Researcher: How does a binder hold a surface where exposed aromatic rings and prolines lie beside charged side chains and open loop backbone? That is the problem posed by this calcineurin-like phosphoesterase domain-containing protein from Verrucomicrobiota.

The target sequence is: MRAFSQCHVYIAENVLLDSRLALFHEEEKWLAVADLHFGFELSQRMAGNLVPLWGMQSIEARLCELLRDYEPSHVILVGDLIHDRSGAREFFSLITRLRDQSDLILIAGNHDAEIKRRASKFNHFDLELHDSFATARFEFHHGDCERRQSGRTQIVGHFHPAATLRDGAGLRLKFPAFVQEGNCWILPAFSPWAAGTDWEEHERSRVWACTPQRILLLSQEGQDLQDCAGSQKTG

The starting minibinder, 74 residues long, is: KTEEQLKKYLQPFENMFNNKVWELSRAMNKAAEKGERGESASEEMEEIRRNISQLAVLMGLMLAVRRAIRRARQ

Computed backbone of the complex, before any changes:
């Protein structure tokens, strides 16, 4: 059995969810991730906290692996590109390296004010910072503003959805989760520092927990997300 | 310095620890798969070694912060 057969699943026609916290569209050839919070550890060090500088490396390595595996025509970064201004310089360095491999679409989140202020550096690299971006069937935005109906499926970040699972020994483990709620799809936070928040909306939500070995659909008709996330192994 | 400040400081380390366990698991699976095909897994083995070293560092940091939390409760 290969790990790759359990590293991604279809969550809709032509749309793959990858356990590395990304969506890939097979026909439109976009790869989408959200809430990088690039440079979180730099922000912590500016605040006087001792934090290893590993988050930026993990983010870049995971993105590069995804780009290698899927070869998307473009990558959509869905908001909160940086954690705060401390990470802006390192984020520009990341973008420089990534654009050698794929076209990039940057969507602004509520943490990205410094990137907006430094727009001239983006123009130097022919990069545009969007408030939203649309394809034929999808509209991408960060999700920190009220959504308007457009007929397109909305793909957002911001909420950092997660799910807590129990193993058979009583251990509780929290995993990032992808959520489908009506025509709104919510990406997990890509940041390795983010805990995420257990998703509480259950009635019309499908919740996909992203674990290292497999992606698990936790919501079922007639069951709460909390019931699925806290369920024992019982049959 | 307060218990709550220390808990807030600890949580990112716990999340990164889980992330490194995730990265380690993926590298081990890829190395095993390559081994079954008779392929070299030297890149994956180096990733495994790096993750184990980083997990040891995180464990030390988390233990130190947890001790500080216990002291703050006194």
């Amino acid at each position: 059995m290969r790990a790759f057969s359990q590293c991604h699943v279809y969550i809709a026609e032509n749309v793959l969810l990858d356990s590395r916290l990304a969506l890939f569209h097979e026909e439109e050839k976009w790869l989408a991730v959200a809430d990088l919070h690039f440079g979180f550890e730099l922000s912590q060090r500016m605040a006087g906290n001792l934090v290893p500088l590993w988050g930026m490396q993990s983010i870049e390595a995971r993105l590069c692996e995804l780009l290698r595996d899927y070869e998307p025509s473009h990558v959509i970064l869905v908001g909160d590109l940086i954690h705060d201004r401390s990470g802006a310089r390192e984020f520009f360095s990341l973008i420089t390296r990534l654009r050698d491999q794929s076209d990039l679409i940057l969507i602004a989140g509520n943490h990205d004010a410094e990137i907006k202020r430094r727009a001239s550096k983006f123009n130097h690299f022919d990069l545009e910072l969007h408030d939203s971006f649309a394809t034929a069937r999808f509209e991408f935005h960060h999700g920190d503003c009220e959504r308007r109906q457009s007929g397109r499926t909305q793909i957002v970040g911001h909420f950092h959805p997660a799910a807590t699972l129990r193993d058979g020994a009583g251990l509780r483990l929290k995993f990032p989760a992808f959520v489908q709620e009506g025509n709104c799809w919510i990406l997990p936070a890509f940041s390795p520092w983010a805990a995420g928040t257990d998703w509480e909306e259950h009635e019309r939500s499908r919740v996909w927990a992203c674990t290292p070995q497999r992606i698990l659909l936790l919501s079922q008709e007639g069951q709460d997300l909390q019931d699925c996330a806290g369920s024992q192994k019982t049959g | 310095k307060t218990e709550e400040q220390l808990k807030k400081y600890l949580q990112p380390f716990e999340n990164m620890f889980n992330n490194k366990v995730w990265e380690l698991s993926r590298a081990m699976n890829k190395a095993a798969e390559k081994g079954e095909r008779g392929e070299s897994a030297s890149e994956e083995m180096e990733e495994i070694r790096r993750n184990i070293s980083q997990l040891a560092v995180l464990m030390g940091l988390m233990l130190a912060v947890r001790r500080a939390i216990r002291r703050a409760r006194q």

Modeller: It has to cover the greasy patches while leaving polar groups with partners or water. The binder's first helix runs past the target's loops at N49 to P52 and P192 to A195, then on toward P212 and E65. Its second helix rests against target P52 and W54. Every structure and every change in binding described here is a prediction, with no measurement behind it. Each trial is compared with the incumbent, the best design so far.

Researcher: The first trial combines W22->Q, E23->I and L58->M. What happens?

Modeller: The combination is predicted to be very harmful. In the incumbent, W22 and E23 on the first helix lie against target P212 and hydrogen-bond to target S58, respectively, while L58 on the second meets target W54. The variant cannot be placed reliably on the target, so there are no new contacts to inspect, and no single swap can be blamed. The starting design stays.

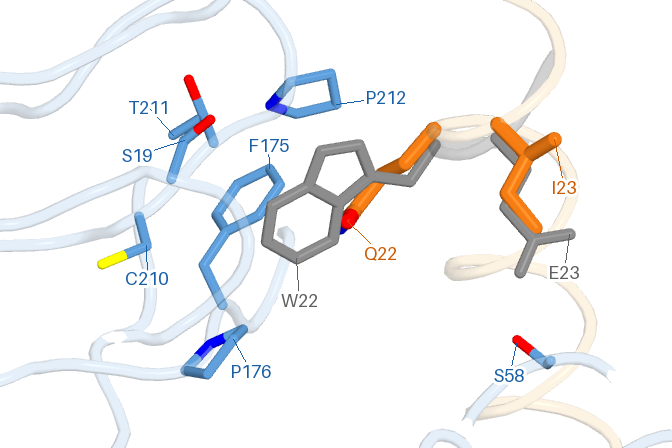
W22->Q and E23->I near target S58, F175 and P212, with old side chains gray, new ones orange and target residues blue. The close-ups each come from a single predicted structure, whose polar contacts are dashed; only those that persist from model to model count as bonds in the text.

Researcher: What about S53->E, on the second helix?

Modeller: It is predicted to be harmless, with no gain. Neither serine nor glutamate keeps a lasting contact with the target, so the added charge probably has little to act on. The swap is not kept.

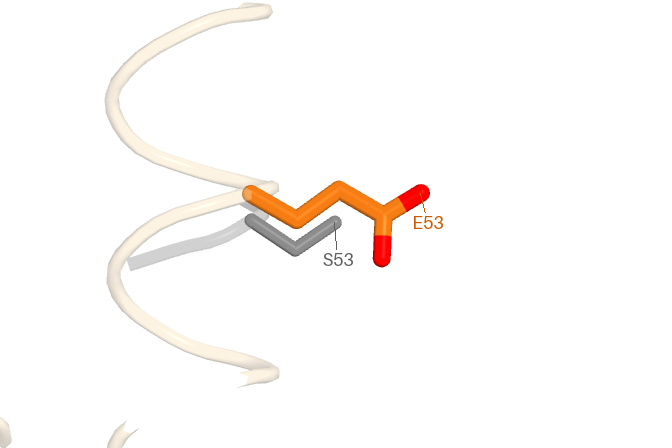
S53->E, with no target residue near enough to be drawn.

Researcher: And R37->A, on the first helix?

Modeller: Predicted binding is about the same. The arginine has no stable partner on the target, and neither does alanine, so trimming it appears to cost the interface nothing. The incumbent stands.

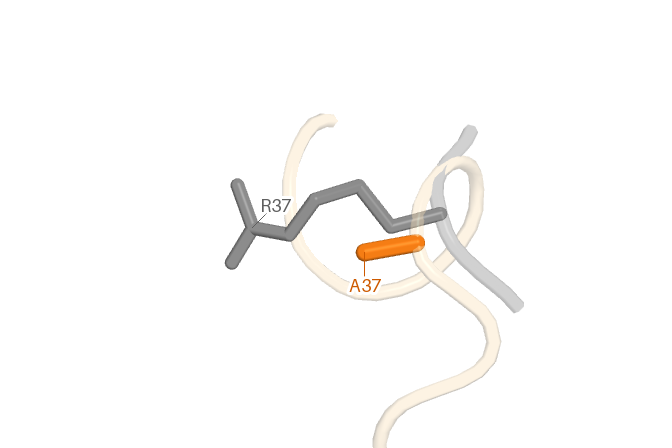
R37->A, with the old binder laid onto the new pose and no target residue close enough to show.

Researcher: What does N18->Q do?

Modeller: This variant is predicted to bind more tightly. N18, on the binder's first helix, makes no persistent contact, whereas glutamine hydrogen-bonds to the backbone of target K174. The extra methylene plausibly brings the same amide group within reach. The Q18 design becomes the incumbent.

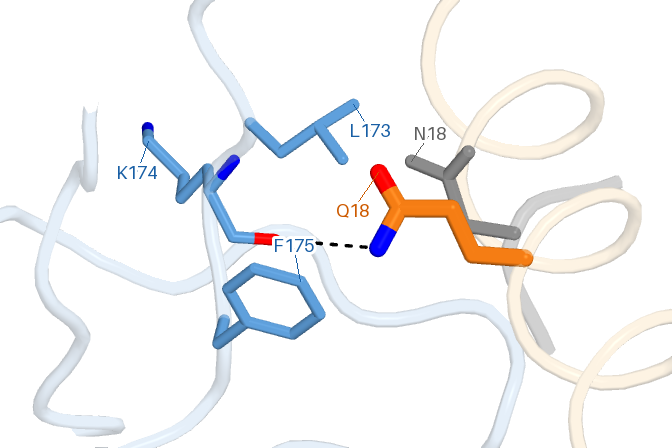
N18->Q beside target L173, K174 and F175.

Researcher: How do N15->Y, M16->F and E33->G fare together, all on the first helix?

Modeller: As a set they are predicted to be harmless. Tyrosine keeps N15's packing against target W193, A194 and A195 and adds P176 and P192, but gives up the hydrogen bonds to that loop's backbone. Phenylalanine adds target G55 to methionine's neighbors, while the backbone bond from position 16 to target P192 disappears. Position 33 stays unengaged. Nearby, binder Q11 and P12 lose some packing, and binder N19 trades its bond to target R62 for one to the P192 backbone. Gains and losses may cancel, and nothing is carried forward.

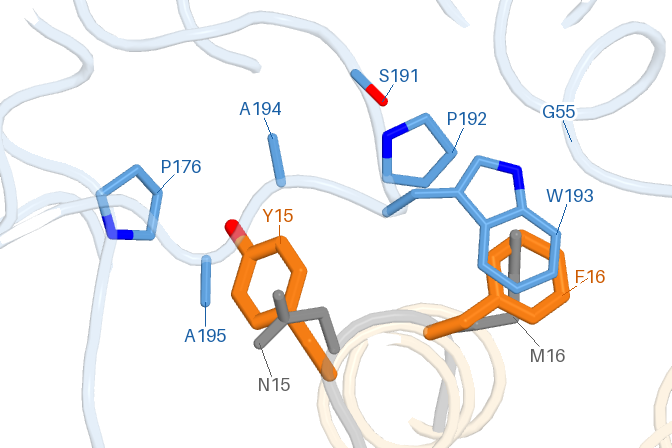
N15->Y and M16->F among target G55, P176 and P192 to A195.

Researcher: What about N29->F, farther along that helix?

Modeller: Little changes in predicted binding. Asparagine already lies against target F4, and phenylalanine reaches target M1 as well. Chain ends are often mobile, which may make that extra contact worth little. N29 stays.

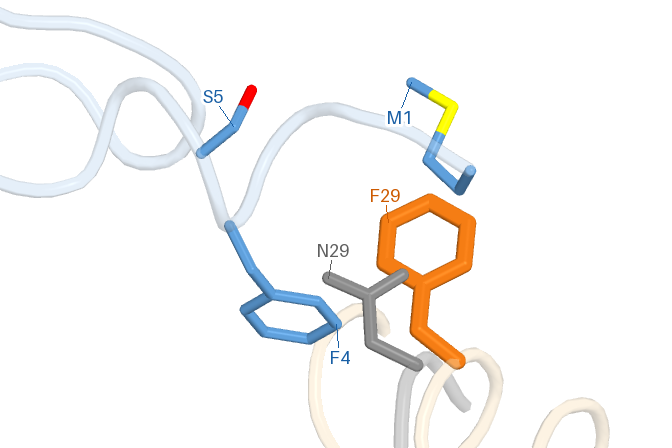
N29->F near target M1, F4 and S5.

Researcher: And R26->Q?

Modeller: The swap is predicted to be harmless. On the first helix, R26 forms a salt bridge with target E65, but also sits near the positive charges of target R20 and R62. Glutamine instead hydrogen-bonds to target Q6. Removing attraction and repulsion together may be an even trade, and the incumbent remains.

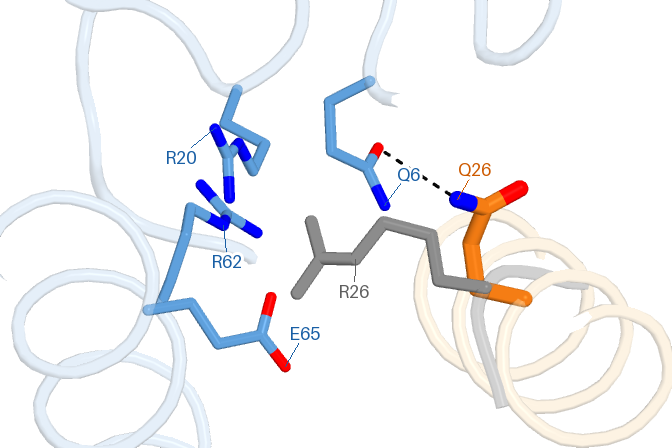
R26->Q with target Q6, R20, R62 and E65.

Researcher: What comes of Q54->L on the binder's second helix?

Modeller: It is predicted to bind much more weakly. Both glutamine and leucine rest against target W54, and the variant even gains contacts, from binder N19 to the target P192 backbone and from binder W22 to target P176. The contacts do not explain the loss. Glutamine is retained.

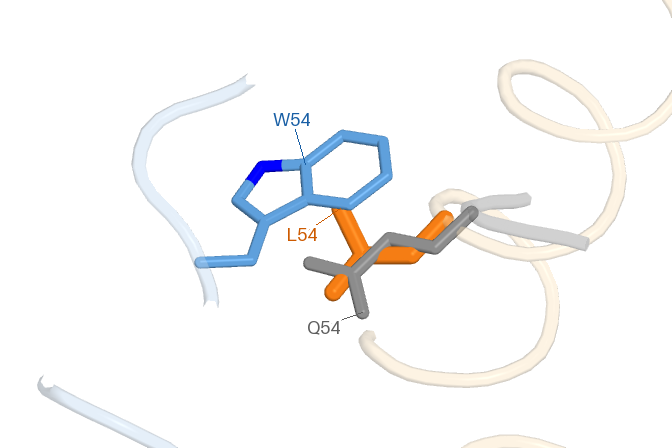
Binder Q54->L next to target W54.

Researcher: How does N29->V compare with the incumbent?

Modeller: It is predicted to bind about equally well. Valine loses asparagine's contact with target F4, while binder N19 gains a hydrogen bond to the backbone of target P192. This suggests that position 29 contributes little through F4. The swap is set aside.

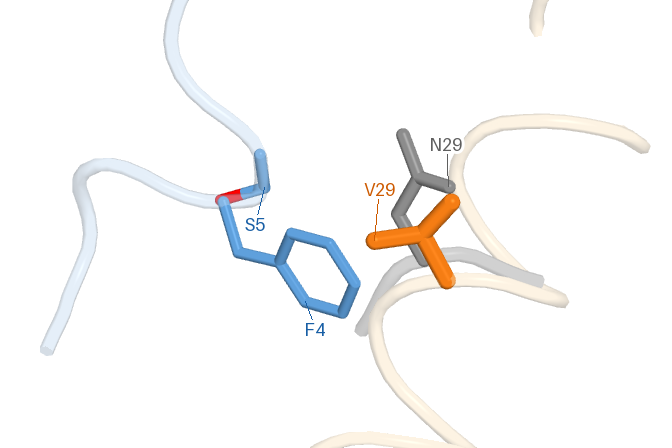
N29->V beside target F4 and S5.

Researcher: What about F13->M, E23->Q and R26->L together?

Modeller: These first-helix swaps are predicted to be harmful. F13 covers target V51 and P52, whereas methionine only grazes L50. E23's hydrogen bond to target S58 fades to a slight touch. Leucine at 26 meets target P212 but cannot keep the salt bridge to E65, and binder K30 loses its bridge to that glutamate too. Thinner packing and lost charge pairing could both matter, but the trial does not separate them. The incumbent is unchanged.

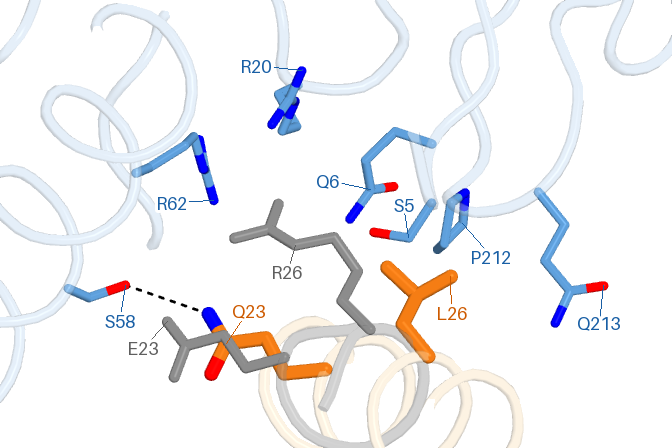
R26->L and E23->Q near target R20, S58, R62 and P212.

Researcher: What does R50->E do on the binder's second helix?

Modeller: Reversing this charge is predicted to be harmless. Arginine has no regular partner on the target, and glutamate merely brushes target Q57, so the position seems peripheral. R50 stays.

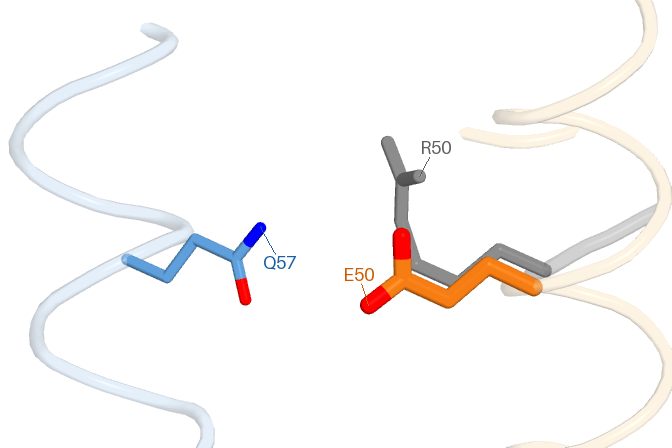
R50->E near target Q57.

Researcher: And N29->W?

Modeller: Predicted binding stays level. Tryptophan lies against target F4 as asparagine does, and binder R26 picks up a salt bridge with target D69. With valine, phenylalanine and tryptophan all tolerated, position 29 appears indifferent to added hydrophobic bulk. The incumbent holds.

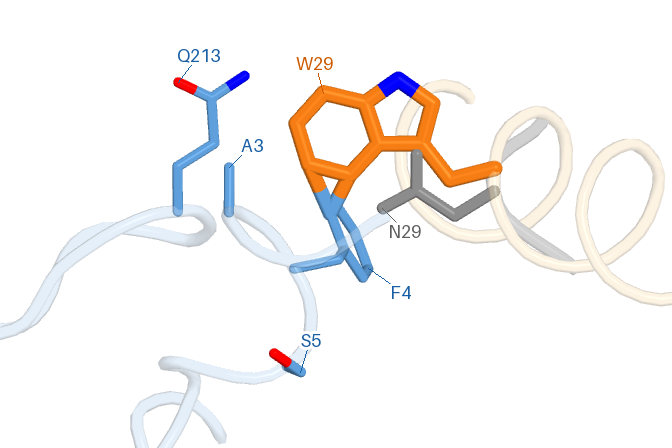
N29->W with target A3, F4, S5 and Q213.

Researcher: How do K20->Q, E33->Q and E36->R turn out?

Modeller: Together these first-helix swaps are predicted to be harmless. K20 lies along target W54 and hydrogen-bonds to S58, while glutamine only skims S58. Binder Q33 just reaches target S5, and position 36 stays free. Binder E23 switches from target S58 to a salt bridge with R62, which may compensate. None of the swaps is kept.

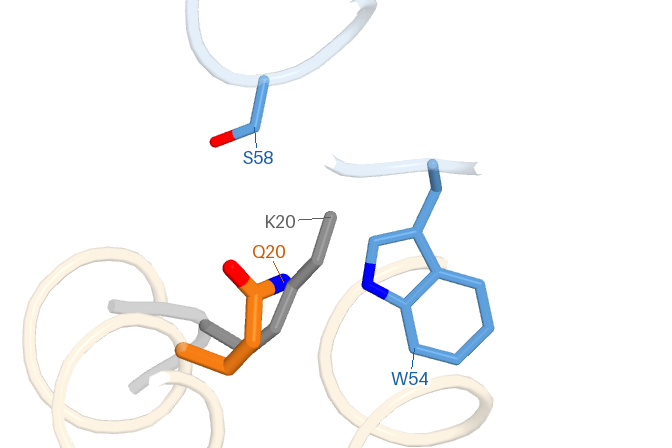
K20->Q beside target W54 and S58.

Researcher: What about Y9->R, M16->F and K30->R, also on the first helix?

Modeller: The variant is predicted to bind much as the incumbent does. Y9 sits against target N49 and L50 and hydrogen-bonds to the L50 backbone, whereas arginine hardly reaches N49. Phenylalanine preserves M16's contacts and adds target G55, and R30 preserves the salt bridge to target E65. The other swaps might offset a loss at position 9, but that is uncertain. The incumbent stays.

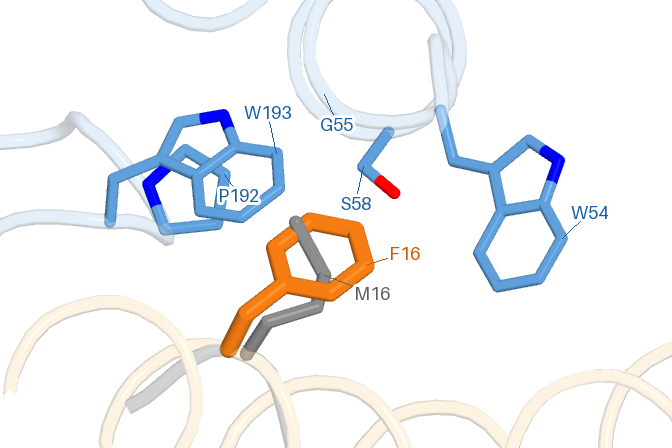
M16->F among target W54, G55, S58, P192 and W193.

Researcher: What happens with Y9->H, F13->L and Q18->N?

Modeller: This design is predicted to bind much more tightly. Histidine keeps tyrosine's contacts with target N49 and L50, including the backbone hydrogen bond. Leucine holds target V51 but lets go of P52, and restoring N18 removes the bond to target K174. Elsewhere, binder K1 gains a hydrogen bond to the backbone of target G48, and binder W22 gains one to the backbone of target C210, along with packing against T211. Binder Q11, N19 and K20 lose contacts.

The smaller side chains at 9 and 13 may let the helix settle differently along the site, though no swap is isolated here. All three are carried into the new incumbent.

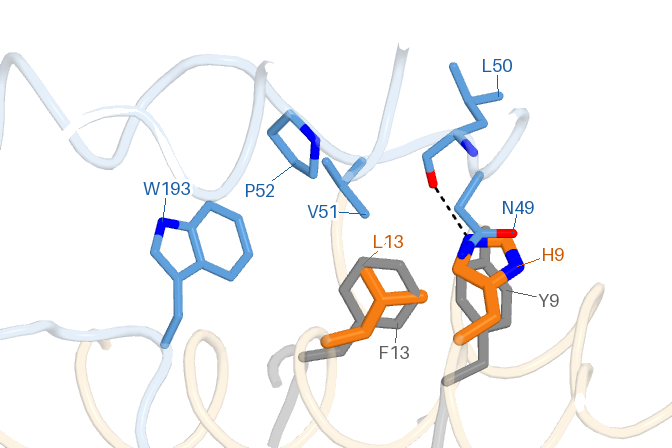
Y9->H and F13->L beside target N49 to P52 and W193.

Researcher: And W22->K?

Modeller: It is predicted to be very harmful. The incumbent's tryptophan nestles among target S19, R20, F175, T211 and P212 and hydrogen-bonds to the C210 backbone. With lysine, no dependable bound arrangement emerges. A flexible, charged chain probably cannot replace the broad ring, a reading that also fits the earlier trial containing W22->Q. Tryptophan stays.

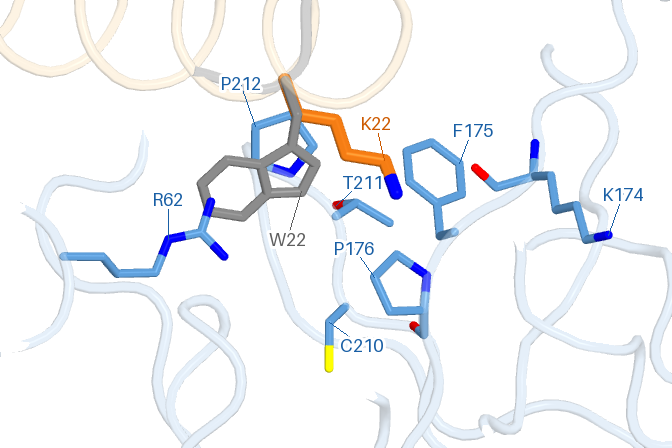
W22->K, with the variant laid onto the earlier design's pose, near target F175, C210, T211 and P212.

Researcher: What does H9->R do?

Modeller: The variant is predicted to bind far more weakly. Arginine still meets target N49 but loses the packing and backbone hydrogen bond at L50. Binder K1 and L13 also release that target loop, despite new bonds from binder N15, M16 and N19 farther along. Arginine was tolerated in the earlier trial with F13, F16 and R30 in the binder, so its cost seems to depend on the surrounding sequence. Histidine is retained.

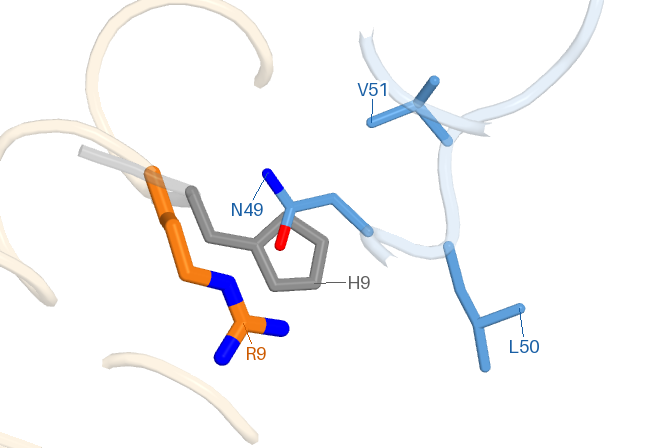
H9->R beside target N49, L50 and V51.

Researcher: Which design comes out best overall?

Modeller: The incumbent produced by Y9->H, F13->L and Q18->N: KTEEQLKKHLQPLENMFNNKVWELSRAMNKAAEKGERGESASEEMEEIRRNISQLAVLMGLMLAVRRAIRRARQ

It is predicted to bind much more tightly than the start, and its interface is modelled with confidence. Because position 18 is back to asparagine, only Y9->H and F13->L distinguish it from the start, and they share the credit.

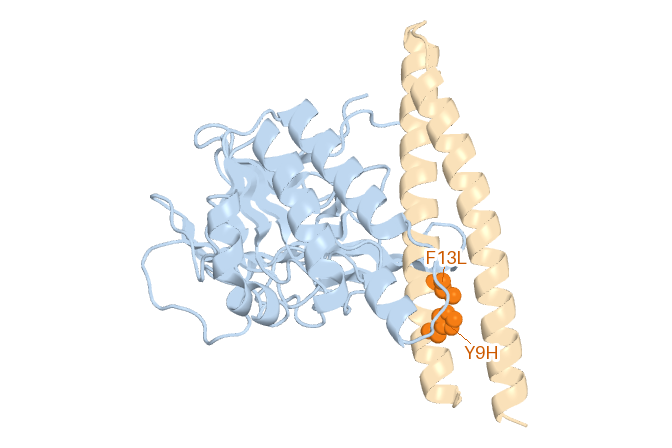
The whole final complex, with the target pale blue, the binder pale orange and side chains that differ from the start as orange spheres.

Researcher: So what does this target want from a binder?

Modeller: The predictions favor histidine at binder position 9 paired with leucine at 13, against the target's N49 to V51 loop, and tryptophan at 22, beside target F175 and P212. Between them, binder P12, N15, M16 and N19 cover the target's P192 to A195 loop, where aromatic replacements at 15 and 16 are tolerated in combinations but bring no gain. Binder E23 pairs with target R62, and binder R26 and K30 with target E65. On the second helix, the predictions favor glutamine over leucine at 54, while nonpolar V57, L58 and L61 cover target L50, P52 and W54.

They argue against replacing binder W22 with lysine, putting arginine at 9 in this design, or making either of the combined swaps that replace E23. Extra bulk at 29 and charge changes at 37, 50 and 53 make little predicted difference.